Researcher: The target is VacJ from Flavobacterium: MNRSAITITPKQPFIDWANTLTPEFPMEINVLGESHTYLTNPDFDNADKHIKKYYKEIFEEELFGIWTDQNDWPEKLDYKTFCNWFHFEISDWVQDLSNKPLFDNF

The starting antibody Fv is: VH: QVQLVQSGAEVKKPGASVKVSCKASGYTLTNYSDHWVRQAPGQGLEWMGRITSDGKPIKYAPRLQDRVTMTRDTSTSTVYMELSSLRSEDTAVYYCARMASSGNDYWGQGTTVTVSS VL: DVVMTQSPLSLPVTLGQPASISCKSSQSVLGYYGRQLLNWFQQRPGQSPRRLIYEISKRDSGVPDRFSGSGSGTDFTLKISRVEAEDVGVYYCMQFLRGLATFGQGTRLEIK

The two are predicted to dock like this:
């Protein structure tokens, strides 16, 4: 596969932020084990460089999936905050077991 | 237990504004939102927007966002919804509803707003 | 905008018989990380609405167990296993994706 993958899992600060916005429909603390995977370019020097290249776009996608008004997003979308809010894993070996075309489903 | 009591019925002319109040009584909840929902005669429910317990963030229904304002006065435990540039199709019963993580909702009795020339 | 479409719009039911109400959304209302942002409300004649079901299938306190919700993605169902006279009213589904709510058009349940 001509891609690498970054898989992220939310930490408590992300959950807490989401719950301040919609307290009437809280996200449960036990969403551990839920994850999102992002496909990236295959050029992978090392884990630290790879995640630093993509983390901001991932952070913004995760925030947008909860709340679209950026005025209510955290003030800092820096790498330190990202690491406090998410666990991440990087995979350089990605296999597509489907025999169907890949497309965006929006 | 929370009770929500709304202001009384209003009759307005097209182009005017209306401000409906919703006062909470009973023990204090934390981490809740107040929603506004209207129902035109013989029609279904239409969501208008919501405001959190601390007054932000606010969301308005996109169709109404240019005309609706929601505010909160924590000192009197009252939430307000103001709708401007009234039209005859704004004739409805207006409800406030309080929702929290506790699972139960609380609704006001409704406020009839009639817009007629 | 997320459009919620209910069927049927009118549901005459014999007392003691089951009733089933469908709600379909124009897009998935399952939020990130398993958030299940689909609710059901009941409005009895002359009364304010009340929530029956939240997170697709969870009953609010005091809601009889004859009410159940199910579904996923875009297709949702409210079931009443044995309709009682007090169940007369209009039932609405509601989604709350990204802090924006929309109601279905309502299903009027009547005893025939």
């Amino acid at each position: 596969m001509n891609r690498s993958a970054i898989t992220i899992t939310p930490k408590q600060p992300f959950i807490d932020w989401a719950n301040t916005l919609t307290p009437e429909f809280p996200m449960e603390i036990n969403v551990l084990g839920e994850s999102h995977t992002y496909l990236t370019n295959p050029d992978f020097d090392n884990a630290d460089k790879h995640i630093k290249k993509y983390y901001k776009e991932i952070f913004e996608e995760e925030l947008f999936g909860i709340w679209t008004d950026q005025n209510d997003w955290p003030e800092k979308l820096d790498y330190k905050t990202f690491c406090n809010w998410f666990h991440f894993e990087i995979s350089d070996w990605v296999q597509d077991l489907s025999n169907k075309p890949l497309f965006d489903n929006f | 237990q929370v009770q929500l009591v709304q202001s009384g019925a209003e009759v307005k002319k097209p182009g005017a504004s209306v401000k409906v109040s919703c006062k909470a009584s009973g023990y204090t909840l934390t981490n809740y939102s107040d929603h506004w929902v209207r129902q035109a005669p013989g029609q279904g429910l239409e969501w208008m927007g919501r405001i959190t317990s601390d007054g932000k963030p606010i969301k308005y229904a996109p169709r109404l966002q240019d005309r609706v304002t929601m505010t909160r006065d924590t000192s009197t435990s009252t939430v307000y919804m103001e709708l401007s540039s009234l039209r005859s199709e704004d004739t409805a019963v207006y409800y406030c509803a309080r929702m929290a993580s506790s699972g139960n909702d609380y609704w006001g009795q409704g406020t009839t707003v009639t817009v007629s020339s | 905008d997320v459009v919620m479409t209910q069927s049927p719009l009118s549901l005459p039911v014999t007392l003691g018989q089951p009733a089933s109400i469908s709600c379909k959304s124009s897009q998935s209302v399952l939020g990130y990380y398993g958030r299940q942002l689909l609710n059901w409300f009941q409005q009895r004649p002359g009364q304010s609405p009340r929530r029956l079901i939240y997170e697709i299938s969870k009953r609010d306190s005091g809601v009889p167990d004859r009410f159940s919700g199910s579904g996923s993605g875009t297709d949702f169902t409210l079931k009443i296993s044995r309709v009682e006279a007090e169940d007369v009213g209009v039932y609405y589904c509601m989604q709350f994706l990204r802090g924006l709510a929309t109601f279905g058009q309502g299903t009027r349940l009547e005893i025939k």

Modeller: All structures and binding effects here come from computed models of the complex, not from measurements.

Researcher: With the heavy chain (HC) and light chain (LC) each numbered sequentially, what does HC K59I do?

Modeller: Predicted binding is unchanged. The CDR-H2 lysine rests against target W67 and hydrogen-bonds to target T68. Isoleucine keeps only the W67 contact, while several LC contacts shift. The T68 bond appears dispensable, and the starting design remains the current lead.

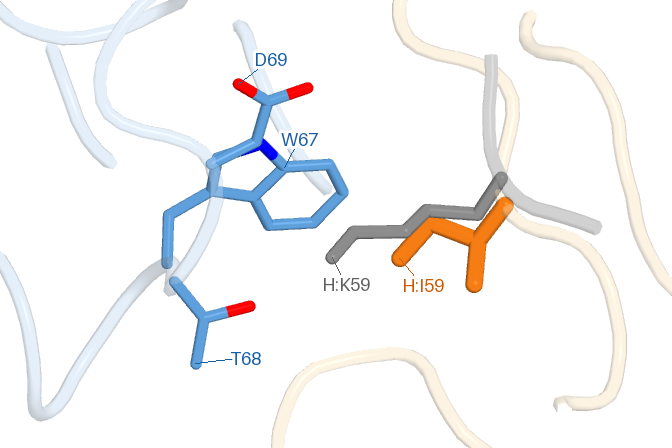
HC K59I, with the old side chain gray, the new one orange, and target W67, T68 and D69 blue. In every panel, a dashed line is a polar contact in that particular model; a bond that most other predictions lack is treated as absent in the text.

Researcher: What about LC R35F with LC F96K?

Modeller: That mutant gives a predicted loss. LC R35 hydrogen-bonds to target T22 and the F25 backbone, while LC F96 lies against target T22, E24 and F25. The mutant cannot be placed reliably, so its contacts are unknown. Burying a charge in place of a ring may be costly, but either mutation could be responsible.

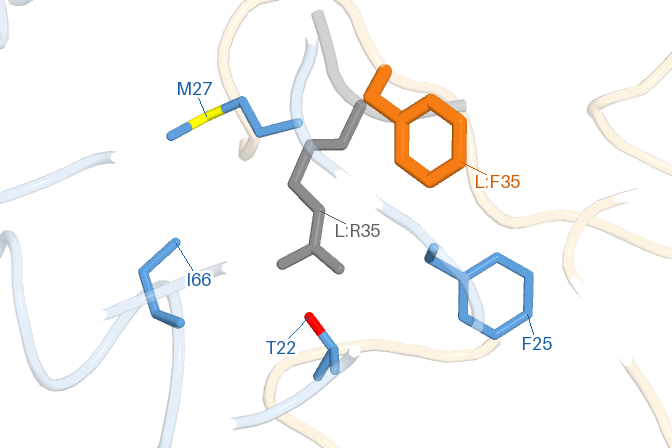
LC R35F beside target T22, F25, M27 and I66.

Researcher: And HC P57V?

Modeller: Predicted binding is improved, making this the current lead. Proline and valine both touch target L21 and W67 from CDR-H2, and HC K59 loses its bond to target T68, so the contacts do not explain the gain. Valine may fit this hydrophobic patch better or free the loop's backbone.

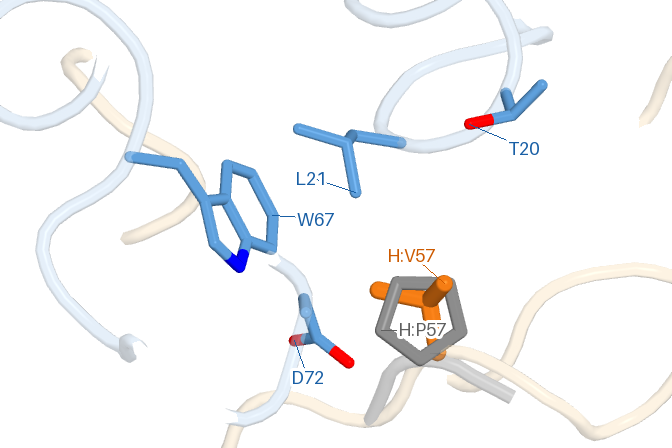
HC P57V beside target T20, L21, W67 and D72.

Researcher: How does HC T52F fare?

Modeller: It brings a large predicted loss. The CDR-H2 threonine sits against target P23, and with phenylalanine no dependable binding arrangement emerges. The ring is probably too bulky for that space.

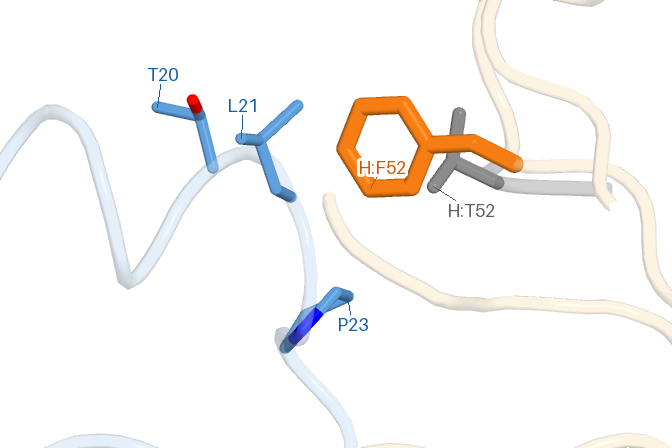
HC T52F near target T20, L21 and P23.

Researcher: What happens with LC R35M and LC R98M together?

Modeller: The pair yields a predicted gain and becomes the current lead. In CDR-L1, M35 gives up arginine's bond to the target F25 backbone but still touches target M27. In CDR-L3, M98 extends contact from target G65 and I66 to W67 and T68, a largely nonpolar stretch that plausibly suits a flexible, uncharged side chain. HC K59 also gains a salt bridge to target D69. This mutant alone cannot divide the credit.

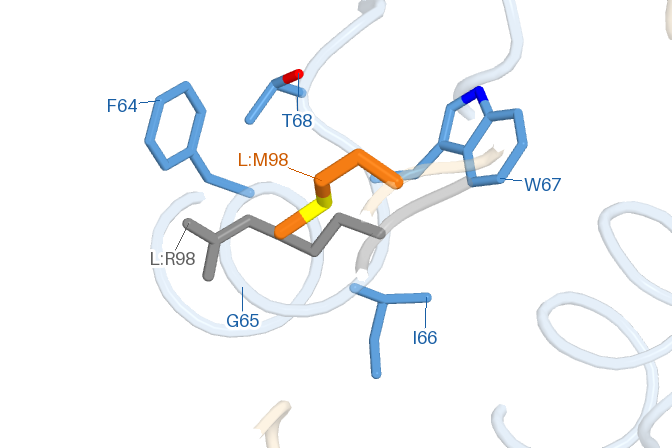
LC R98M along target F64 through T68.

Researcher: And HC S33A with LC Y32R?

Modeller: Predicted binding is improved, and both mutations join the current lead. In CDR-H1, alanine stays against target E24 without serine's hydrogen bond. In CDR-L1, arginine keeps tyrosine's contacts with target H36, E62 and G65, and trades a hydrogen bond to E61 for one to Y38 and a salt bridge with E62. A positive charge seems suited to that acidic patch, though the two effects are not separated here.

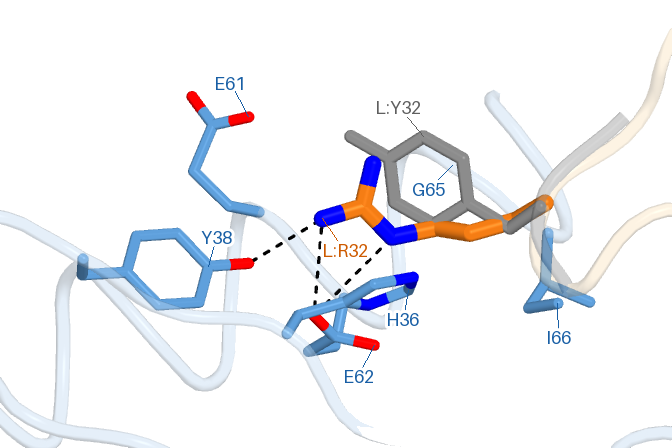
LC Y32R among target H36, Y38, E61, E62 and G65.

Researcher: What does HC N31D do?

Modeller: It leaves predicted binding about level and is not kept. This CDR-H1 asparagine only grazes target P23 and E24, and aspartate just brushes P23, probably too peripherally to matter.

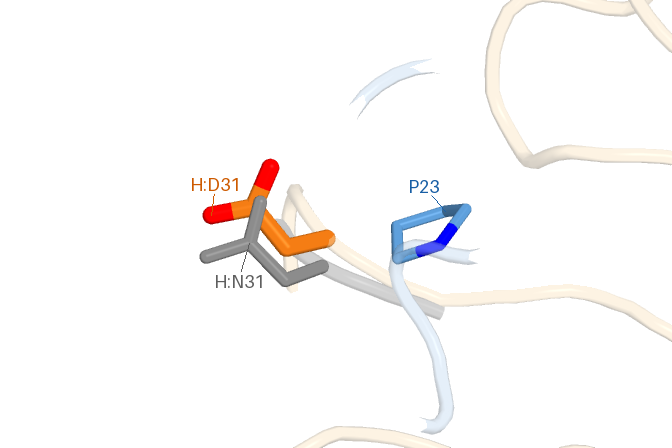
HC N31D near target P23.

Researcher: What about LC M35R?

Modeller: Predicted binding is unchanged, so methionine stays. It lies against target P26 and M27, whereas arginine touches M27 and hydrogen-bonds to the F25 and P26 backbone. Since either serves, the earlier paired gain probably owes more to LC R98M.

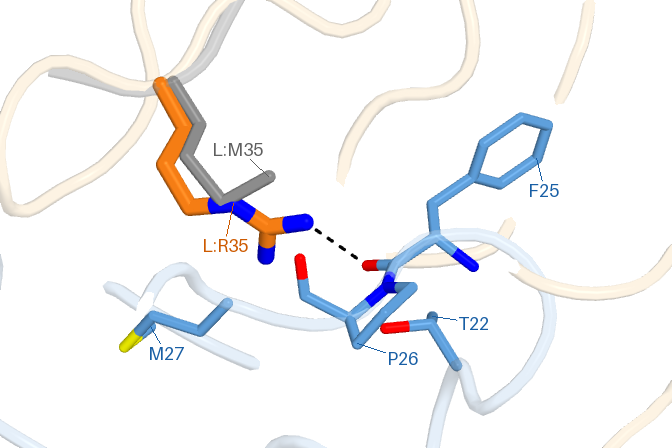
LC M35R beside target T22, F25, P26 and M27.

Researcher: How about HC H35Y with HC R50M?

Modeller: Predicted binding is sharply reduced. In the current lead, HC H35 hydrogen-bonds to target E24, while HC R50 forms a salt bridge with it and bonds to the target L21 backbone. The mutant has no trustworthy modelled position. It probably leaves the E24 carboxylate short of partners, and tyrosine may crowd it, but neither mutation can be blamed alone.

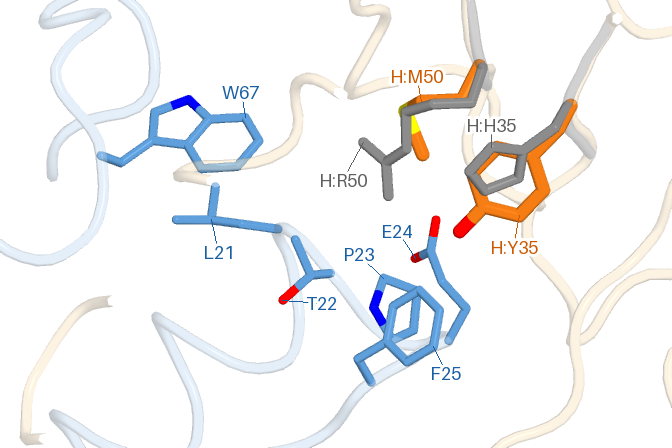
HC R50M and HC H35Y, laid onto the current lead's pose, with target L21 through F25 and W67.

Researcher: And HC N31Q with HC R50K?

Modeller: The result is a predicted loss. Glutamine, like asparagine, hardly reaches target P23. Lysine retains both the salt bridge to target E24 and the bond to the L21 backbone, although LC F96 loses contact with E24. Given how peripheral HC 31 is, lysine is the likelier cause, perhaps because it lacks arginine's broad, flat charged group.

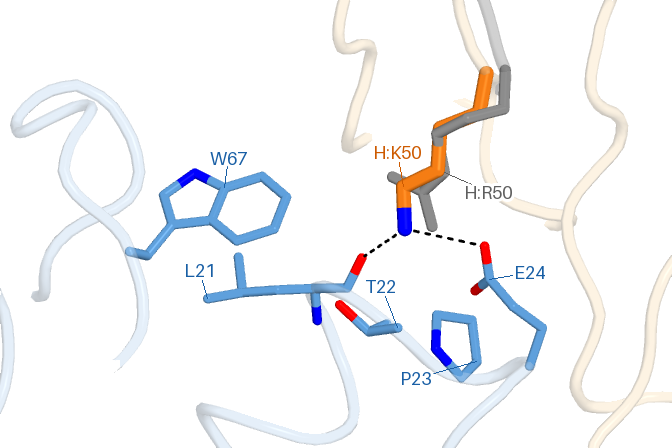
HC R50K beside target L21 through E24 and W67.

Researcher: What does LC Y33L do?

Modeller: It reduces predicted binding. The CDR-L1 tyrosine nestles among target P10, F14, V31, E34 and H36 and hydrogen-bonds to E62. Leucine loses all of these and touches only target I66. This pocket appears to favor a long aromatic side chain with a polar tip.

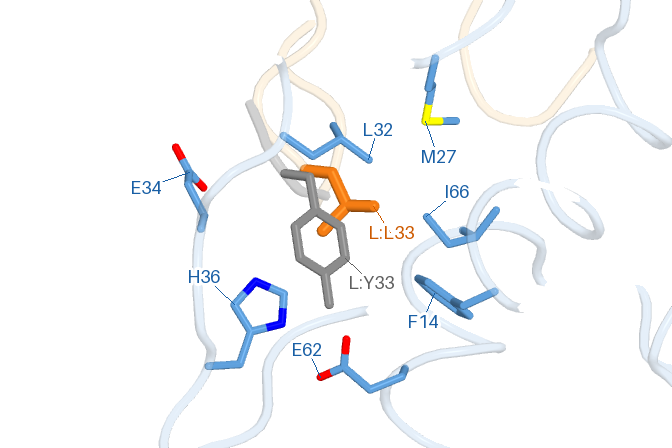
LC Y33L with target F14, E34, H36, E62 and I66.

Researcher: And HC N31K?

Modeller: No real change in binding is predicted, and the current lead stands. Lysine only skims target P23, much as asparagine does. A new hydrogen bond from the LC R32 backbone to target H36 brings no evident benefit.

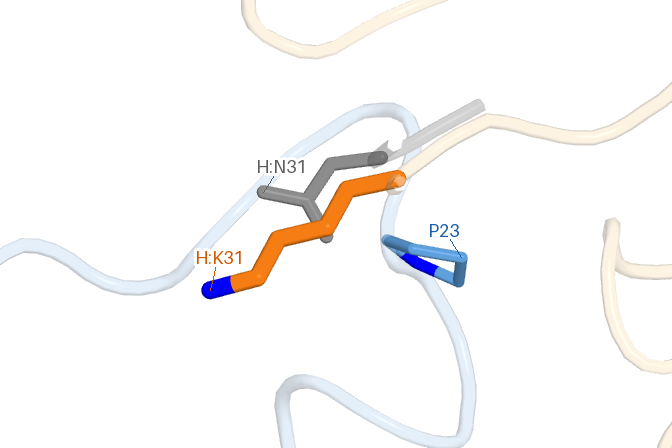
HC N31K near target P23.

Researcher: What happens with HC A33S?

Modeller: Predicted binding is reduced, even though serine keeps alanine's contact with target E24 and adds a hydrogen bond. E24 already has HC H35 and HC R50 as partners, so another bond may not repay the cost of stripping water from a hydroxyl. This reversal supports a contribution from alanine to the earlier paired gain.

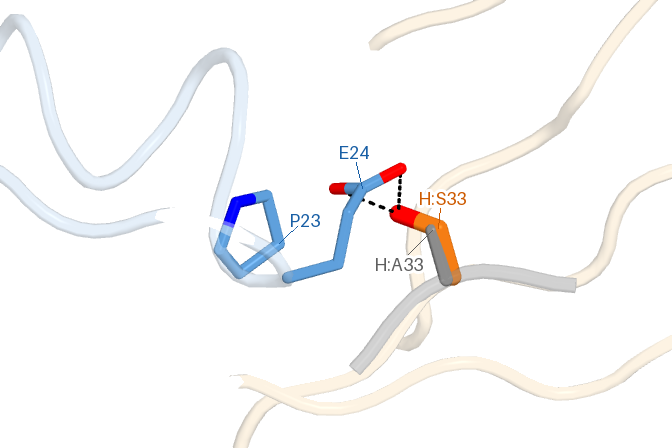
HC A33S beside target P23 and E24.

Researcher: How does LC M98W fare?

Modeller: A predicted loss follows. Methionine runs along target G65, I66, W67 and T68. Tryptophan bonds to the G65 backbone and touches T68 but loses I66 and W67, suggesting that its rigid ring follows this surface less well.

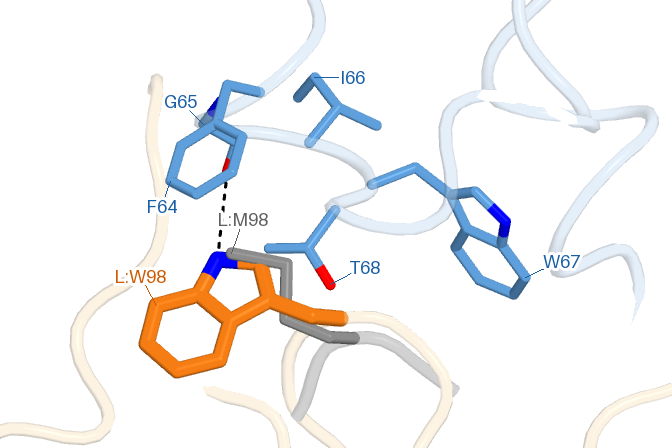
LC M98W along target F64 through T68.

Researcher: And HC A33H with LC M98L?

Modeller: Together they cause a large predicted loss. The model is too uncertain to show what replaces alanine's contact with target E24 or methionine's with target G65 through T68. Histidine may overfill the space by E24, and branched leucine may fit poorly, but their shares are unknown.

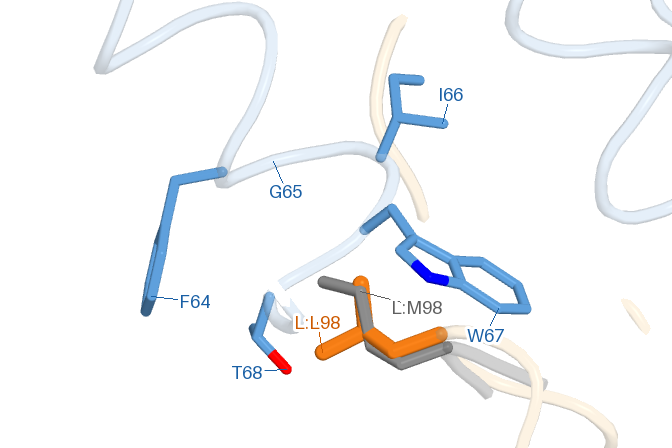
LC M98L along target F64 through T68.

Researcher: What about HC N31K with HC A33T?

Modeller: Predicted binding is reduced. Lysine remains at the fringe by target P23 and is neutral alone, which points to threonine. Like serine, it adds a hydrogen bond to target E24 that alanine lacks, again suggesting that a hydroxyl or extra bulk is unwelcome there.

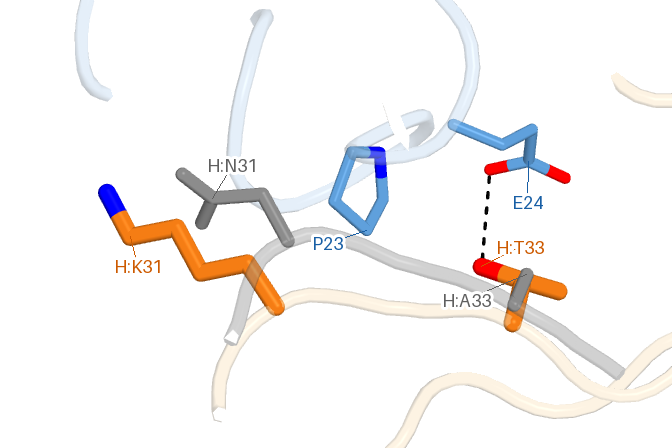
HC A33T and HC N31K near target P23 and E24.

Researcher: And HC S101E?

Modeller: Predicted binding holds steady, so the mutation is not carried forward. Serine and glutamate both touch target P26 from CDR-H3, and the added charge finds no salt-bridge partner.

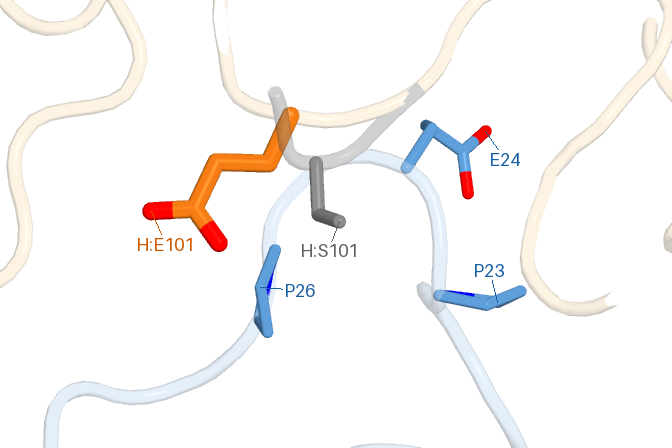
HC S101E near target P23, E24 and P26.

Researcher: Which design is best overall?

Modeller: The current lead, carrying HC S33A and P57V with LC Y32R, R35M and R98M. Its predicted binding is greatly improved over the start, with moderate confidence in the modelled interface. Its sequence is: VH: QVQLVQSGAEVKKPGASVKVSCKASGYTLTNYADHWVRQAPGQGLEWMGRITSDGKVIKYAPRLQDRVTMTRDTSTSTVYMELSSLRSEDTAVYYCARMASSGNDYWGQGTTVTVSS VL: DVVMTQSPLSLPVTLGQPASISCKSSQSVLGRYGMQLLNWFQQRPGQSPRRLIYEISKRDSGVPDRFSGSGSGTDFTLKISRVEAEDVGVYYCMQFLMGLATFGQGTRLEIK

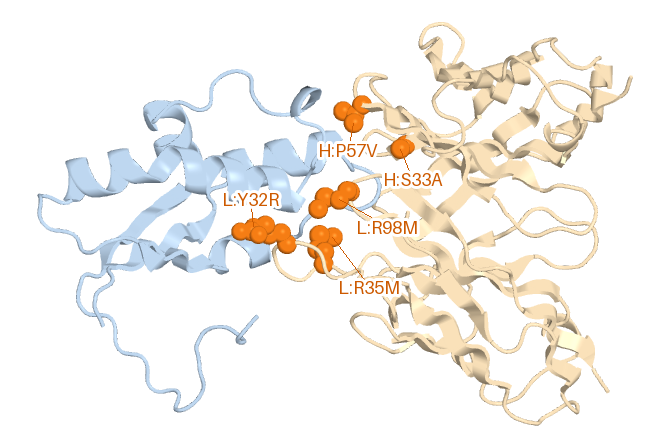
The whole final complex, with the target pale blue, the binder pale orange, and side chains that differ from the start as orange spheres.

Researcher: What does this target want from a binder?

Modeller: The predictions favor surrounding target E24 with histidine at HC 35, arginine at HC 50 and a small, nonpolar alanine at HC 33, with LC F96 alongside. They favor tyrosine at LC 33 for the pocket by target F14 and H36, valine at HC 57 against target L21 and W67, and flexible methionine at LC 98 along target G65 through T68. Arginine at LC 32 complements target E62, though its separate benefit is untested.

HC 31, HC 59 and HC 101 tolerate the single mutations tried, and LC 35 accepts methionine or arginine. The predictions argue against bulky rings at HC 52 or LC 98, hydroxyls at HC 33, leucine at LC 33 and replacing the polar partners of target E24. On this surface, an added hydrogen bond does not by itself improve predicted binding.